Student: The target is a UPF0033 domain-containing protein, with this sequence: MVDSSSPLNGVRGKAEQAHRIVDCIGLYCPVPVLNTRQEMDKLAVGEILEVLADDPAAEEDLKAWAKRSGQRILETETTGEGMRFLIKKQK

The starting binder is this nanobody: EVQLVESGGRLVRTGGSLRLSCAASGRSISAFVMGWFRQAPGKEREVVAAITGDGTDYWHADFVKGRFTISRDNAKNTVYLQMNSLKPEDTAVYYCAAFLYTSTGKHKTYWGQGTQVTVSS

Co-folded model of the target and the binder:
């Protein structure tokens, strides 16, 4: 509403929430990254994918894929079951 | 449900070629990541190759790189594994797998019964 639009105005939106989840717990390389890529294609630019994985190779695969594809990893978090990634669709 | 049936496995000589097929029924596999796995006697099952639903991205294990090629024909609801330059180490039961995701983000994996490939020296 108020447009002082200045970043200085700015209460930033609270938590960014995932628009889609890909649960890859129990899946091994290369399946997590391929499923991530496939499910990202279903999102619009600006939307966020949450990926869950417990394969140690998945972190490196997802980081490499995100860099190559121009998508942005917003968060990488260790969880009780493995790792959690939030990845924003940039293109 | 989807059912997967592999075919094409047989005895071949070292250096030979073979094409495996995985015919799916029950539903279209065009939206699924599909994979080929193998299990040799006394070894754990290992991934050989995988491919996205639209076929535009795929992966091959280092031990088959340059020799095997995964492909799919969604109109025939079928996935293929072209196997060239076969070695005795490629002897195994080959399995097709489909990875389905539900709207809640959970996955379900479907397996075929397997097809035996034997490579003789």
């Amino acid at each position: 509403m108020v447009d002082s639009s200045s970043p200085l105005n700015g209460v930033r939106g609270k938590a960014e929430q995932a628009h889609r989840i890909v649960d890859c717990i129990g899946l091994y390389c290369p399946v997590p990254v391929l499923n991530t890529r496939q499910e990202m294609d279903k999102l619009a630019v600006g939307e966020i994918l949450e990926v869950l994985a417990d394969d140690p190779a998945a972190e490196e695969d997802l980081k490499a894929w995100a860099k190559r594809s121009g998508q942005r990893i917003l968060e990488t978090e260790t969880t009780g079951e493995g790792m959690r990634f939030l990845i924003k669709k940039q293109k | 449900e989807v059912q997967l049936v592999e075919s094409g496995g047989r005895l071949v000589r070292t250096g030979g070629s073979l094409r495996l097929s995985c015919a799916a029924s029950g539903r279209s596999i065009s939206a699924f990541v599909m994979g080929w796995f193998r299990q040799a006697p006394g070894k754990e099952r290992e991934v050989v190759a995988a491919i996205t639903g639209d076929g535009t991205d795929y992966w091959h294990a280092d031990f088959v790189k340059g020799r095997f090629t995964i492909s799919r024909d969604n109109a025939k609801n079928t996935v293929y594994l072209q196997m060239n330059s076969l070695k005795p180490e490629d002897t195994a039961v080959y399995y097709c797998a489909a990875f389905l995701y539900t709207s809640t983000g959970k996955h379900k994996t479907y397996w075929g019964q397997g097809t035996q490939v034997t490579v003789s020296s």

Where do they meet?

Tutor: The structures and binding effects here are all computed predictions, with no experimental measurements behind them. Numbering runs sequentially along each chain rather than following an antibody scheme.

The target offers a strand carrying V22 and D23, a loop with L27 and P30, and a helix bearing V31, L34, N35, R37 and Q38. The binder's CDR3 lies against the strand and loop, CDR1 and CDR2 meet the helix, and binder V47 and W59 rest on target P30. Each mutant is compared with the template, the best design so far.

Student: Does H107E leave the binder's affinity intact?

Tutor: No, predicted affinity drops. Binder H107 hydrogen-bonds to the backbone of target D23 and leans on L27, whereas the mutant has no reliable pose. A negative charge plausibly sits poorly between an aspartate and a leucine.

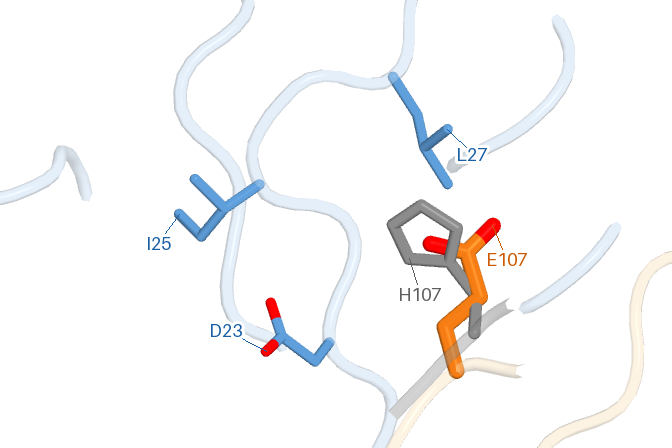
H107E is shown with target D23, I25 and L27, with the old side chain gray, the new one orange and target residues blue. The close-ups each come from a single predicted structure, whose polar contacts are dashed; a bond that most other predictions lack is treated as absent in the text.

Student: Predict the consequence of G53A+T56I+Y101F+G105L for target engagement.

Tutor: Probably weaker engagement. In the template, binder G53 and T56 hydrogen-bond to target Q38 and R37 respectively, and binder Y101 and G105 both bond to target D23. The mutations remove two hydroxyls and add bulk at two glycines, but without a dependable model of the complex, none can be singled out.

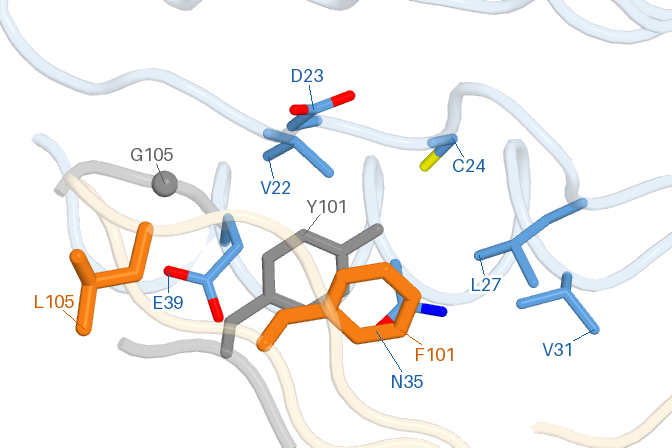
Y101F and G105L are shown with target residues including V22, D23 and N35.

Student: Is F99R expected to keep, gain or lose binding?

Tutor: It is predicted to lose a great deal. Binder F99 lies against target L27 and V31, and the mutant cannot be placed with confidence. Arginine probably brings a charge into a greasy patch that cannot compensate for it.

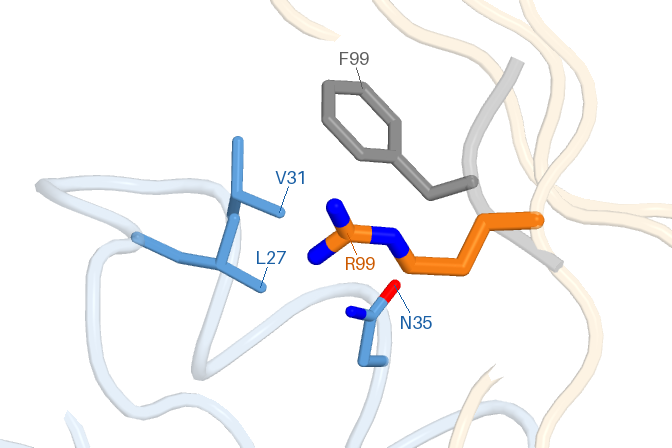
F99R is shown with target L27, V31 and N35.

Student: What's the binding verdict on Y101T?

Tutor: Favorable: much stronger predicted binding, so this becomes the template. The tyrosine contacts target V22, D23 and N35 and hydrogen-bonds to the D23 backbone. Threonine keeps V22, gives up the rest and touches target E39. A smaller residue may let CDR3 settle better, even at the price of a hydrogen bond.

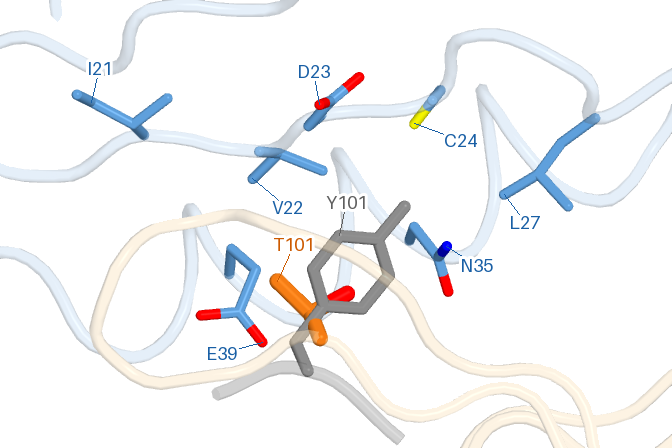
Y101T is shown with target residues including V22, D23, N35 and E39.

Student: Should I prioritize K108E when choosing which binders to make?

Tutor: No, deprioritize it; predicted binding falls sharply. Neither residue holds a lasting contact with the target, but nearby binder K106 loses its packing and salt bridge with target D23. The effect seems indirect: the charge reversal may disturb CDR3 or make it less attractive to that acidic spot.

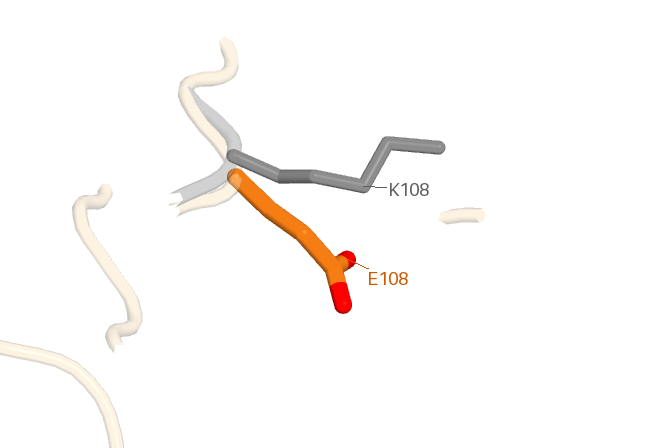
K108E is shown with no target residue close enough to draw.

Student: Might V33T+T101H+G105R+H107M bind more poorly?

Tutor: Yes, far poorer binding is expected. Binder V33 normally sits against target L34 and N35, binder T101 against target V22 and E39, and binder G105 and H107 bond to target D23. With both the helix and strand contacts altered, no convincing pose emerges, and the blame cannot be divided.

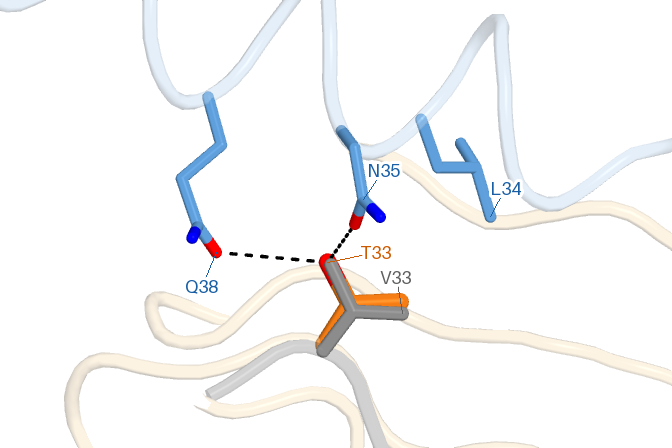
V33T is shown with target L34, N35 and Q38.

Student: Does D57S leave affinity intact?

Tutor: Yes, predicted affinity is about the same, and the template stays. Binder D57 touches target L34 and forms a salt bridge with R37. Serine loses L34 but still lies against R37 and hydrogen-bonds to it, which may make up for the missing charge pair.

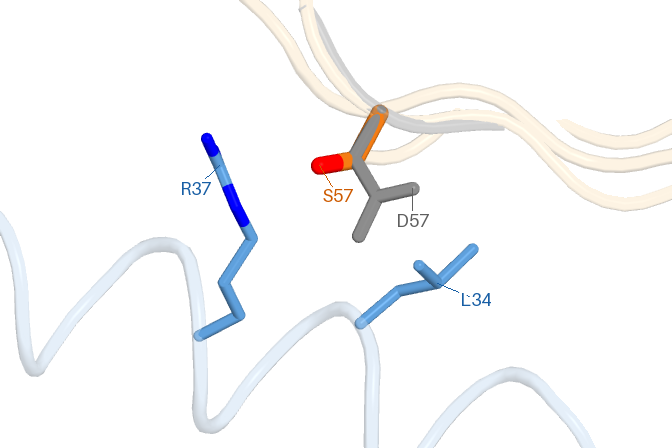
D57S is shown with target L34 and R37.

Student: What would V33Y+T52W+D57Y+T101Q do to target engagement?

Tutor: It is expected to weaken greatly. Binder V33, T52 and D57 cluster around target L34, while binder T101 meets target V22 and E39. The mutant has no trustworthy bound arrangement. Three aromatic rings may overcrowd L34, though the glutamine could also contribute.

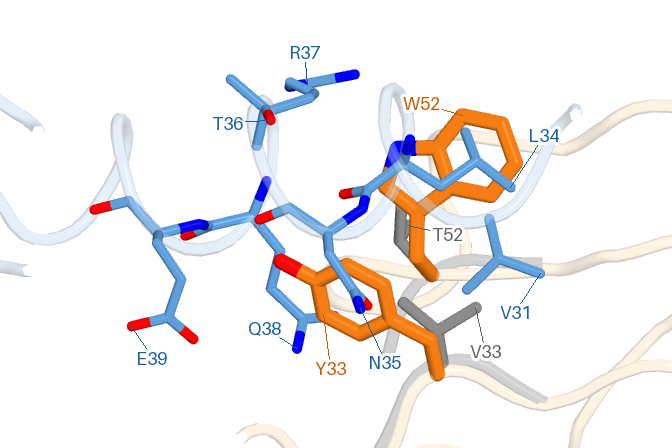
V33Y and T52W are laid onto the earlier design's pose, with target residues including L34, N35, R37 and Q38.

Student: Would W59L keep, gain or lose binding?

Tutor: It is predicted to lose binding. The tryptophan covers target C29 and P30. Leucine keeps P30 but trades C29 for L34, and binder T101 also slips off target V22. A broad, flat ring probably covers this proline-containing loop better than a branched chain does.

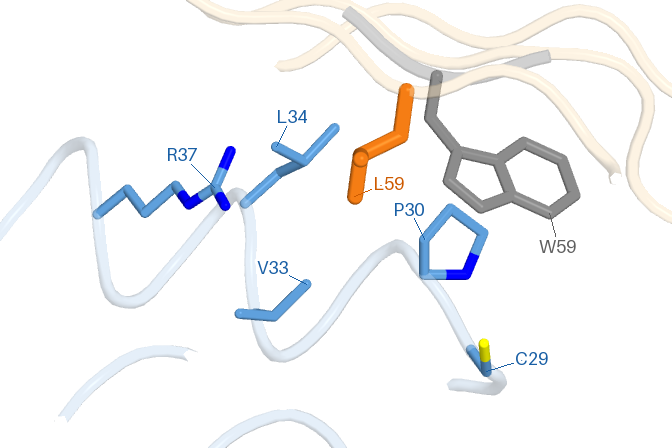
W59L is shown with target residues including C29, P30 and L34.

Student: What's the verdict on G53Y+F99W+T104S+T109R?

Tutor: Unfavorable: much weaker predicted binding. In the template, binder G53 bonds to target Q38, binder F99 fits against target L27 and V31, and the two threonines only graze target I21 and L27. The larger rings may not fit, but the mutant's placement is too uncertain to tell.

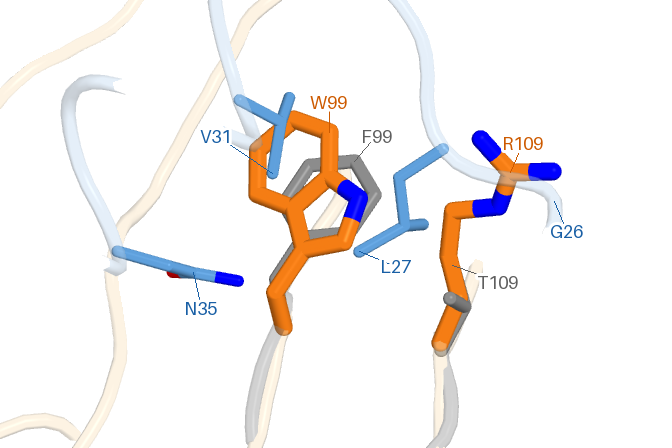
F99W and T109R are laid onto the earlier design's pose, with target G26, L27, V31 and N35.

Student: Should I prioritize D57E?

Tutor: Yes; predicted binding rises markedly, and this becomes the template. Glutamate keeps the contact with target L34 and the salt bridge to R37, and adds a bridge to R68. Its extra methylene apparently supplies the reach. Since serine changes little here, the charge seems most useful when it extends to that farther arginine.

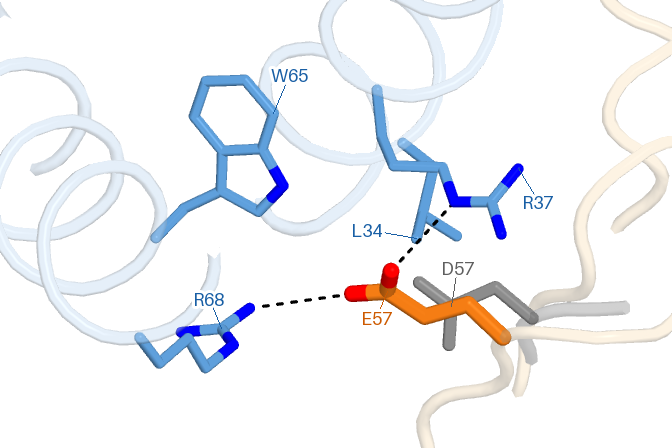
D57E is shown with target L34, R37, W65 and R68.

Student: Might T52M+D54Y+G105R+H107K bind more poorly?

Tutor: Yes, much poorer binding is expected, and the pose shifts. Binder residue 52 moves from target L34 to R37 and Q38, and residue 54 swaps its R37 salt bridge for Q38 contacts. Binder R105 loses glycine's backbone bond to target D23, while K107 abandons histidine's contacts with target C24, I25 and L27. Binder A31 and T56 also lose their hydrogen bonds to the helix. New contacts, including a bridge from binder K108 to target D23, evidently fail to compensate.

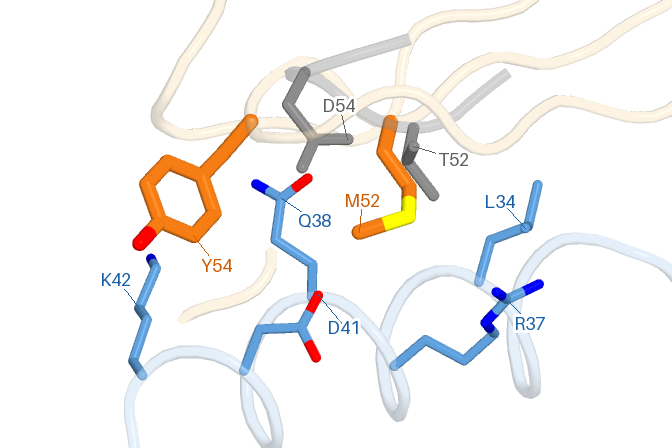
T52M and D54Y are shown with target L34, R37, Q38, D41 and K42.

Student: Does G105A leave affinity intact?

Tutor: No, predicted affinity drops steeply. Glycine makes a backbone-to-backbone hydrogen bond with target D23, which alanine only brushes. Binder K106 loses its packing and salt bridge with D23 too. Glycine can adopt backbone angles that other residues resist, so even a methyl group may reshape this part of CDR3.

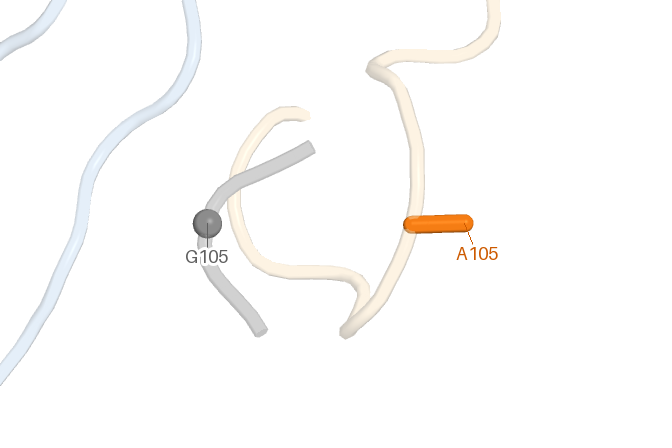
G105A is shown with the old binder laid onto the new pose and no target residue near enough to draw.

Student: Predict the consequence of V33T+A50V+W59M+K106F.

Tutor: Probably far weaker engagement, with no well-defined complex. Binder V33, A50 and W59 line the target surface from C29 to N35, A50 only loosely, and binder K106 pairs with target D23. Phenylalanine cannot make that salt bridge, but altered packing at the other positions could matter as much.

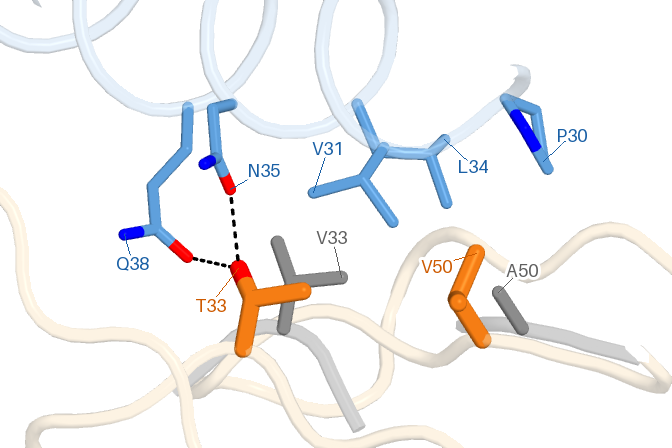
V33T and A50V are shown with target P30, V31, L34, N35 and Q38.

Student: Is W59M alone expected to keep, gain or lose binding?

Tutor: It is expected to lose binding, though less than the combination does. Like leucine, methionine touches target P30 and L34 but gives up tryptophan's contact with C29. Together they suggest that this position needs shape as well as hydrophobicity.

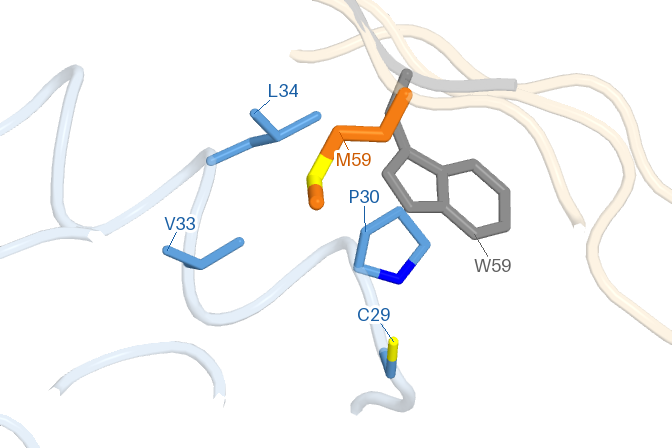
W59M is shown with target C29, P30, V33 and L34.

Student: What's the binding verdict on A31D+G53N+T56G+H107V?

Tutor: Favorable: stronger predicted binding, making this the template. Binder D31 and N53 preserve the backbone hydrogen bonds to target Q38, and N53 also nestles against it. Binder G56 loses threonine's bond to target R37, but binder T52 gains one, and both T52 and binder V33 now touch Q38.

At binder position 107, valine keeps target L27 and exchanges C24 and I25 for N35 and a backbone-to-backbone bond with D23. There are costs: binder E57 loses its bridge to target R37, and binder F99 leaves target L27. Closer packing around Q38 may help outweigh them, but no single mutation can take the credit.

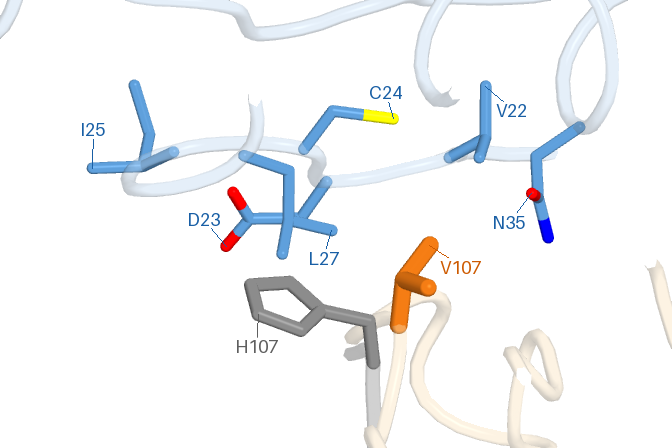
H107V is shown with target V22, D23, C24, I25, L27 and N35.

Student: Should I prioritize T52S+N53G+E57Y+T104S?

Tutor: No; predicted binding falls. Binder S52 loses threonine's packing against target L34 and Q38 and its bond to R37, while binder G53 retains only the backbone bond to Q38. Binder Y57 rests on target L34 and R37 but replaces the R68 salt bridge with a hydrogen bond. Position 104 has no persistent contact either way. Binder F99 regains target L27, yet binder D54 loses its bridge to target R37 and binder K106 its packing against target D23. The loss may be spread over several of these changes.

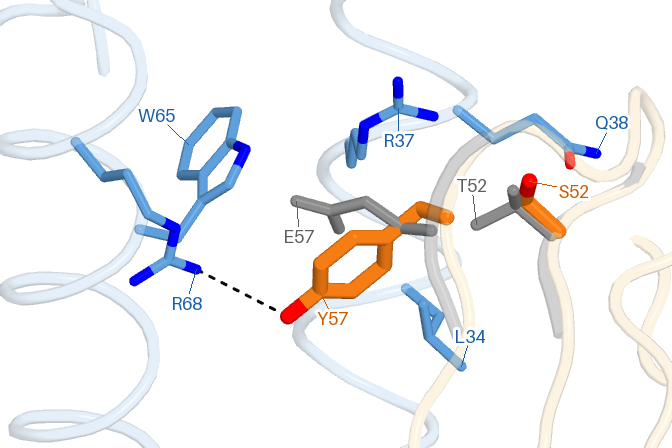
E57Y and T52S are shown with target L34, R37, Q38, W65 and R68.

Student: Which design ranks best overall?

Tutor: The one carrying A31D+G53N+T56G+D57E+Y101T+H107V. It is predicted to bind far better than the start, with a confidently modelled interface. Its sequence is: EVQLVESGGRLVRTGGSLRLSCAASGRSISDFVMGWFRQAPGKEREVVAAITNDGGEYWHADFVKGRFTISRDNAKNTVYLQMNSLKPEDTAVYYCAAFLTTSTGKVKTYWGQGTQVTVSS

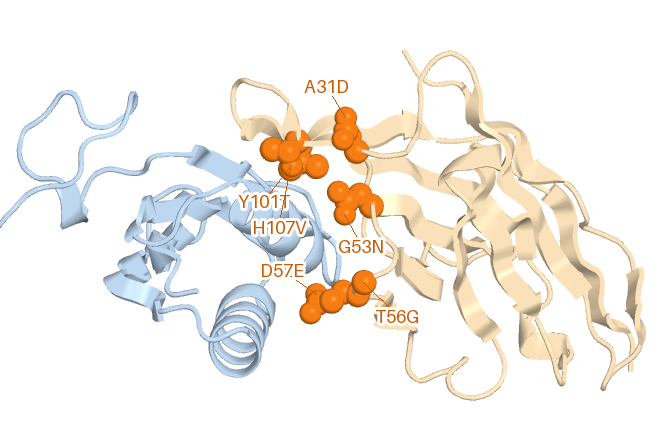
The whole final complex is shown with the target pale blue, the binder pale orange and side chains that differ from the start as orange spheres.

Student: So what does this target want from a binder?

Tutor: Along the target's strand, the predictions favor a CDR3 with a compact threonine at 101, glycine at 105 for backbone pairing with target D23, and the lysines at 106 and 108 retained. Valine suits 107, though the evidence comes only from a combination. For the hydrophobic patch, they favor binder W59 over target C29 and P30, and binder F99 against target V31.

Along the helix, they favor modest side chains, binder V33 and T52, around target L34, with backbone bonds from binder positions 31 and 53 to target Q38. Acidic residues meet the target's arginines: binder D54 pairs with R37, and the longer E57 reaches R68.

They argue against glutamate at 107 or 108, arginine at 99, a side chain at 105 and aliphatic replacements for W59. Less certainly, since those mutations come together, they also discourage crowding target L34 with aromatic rings.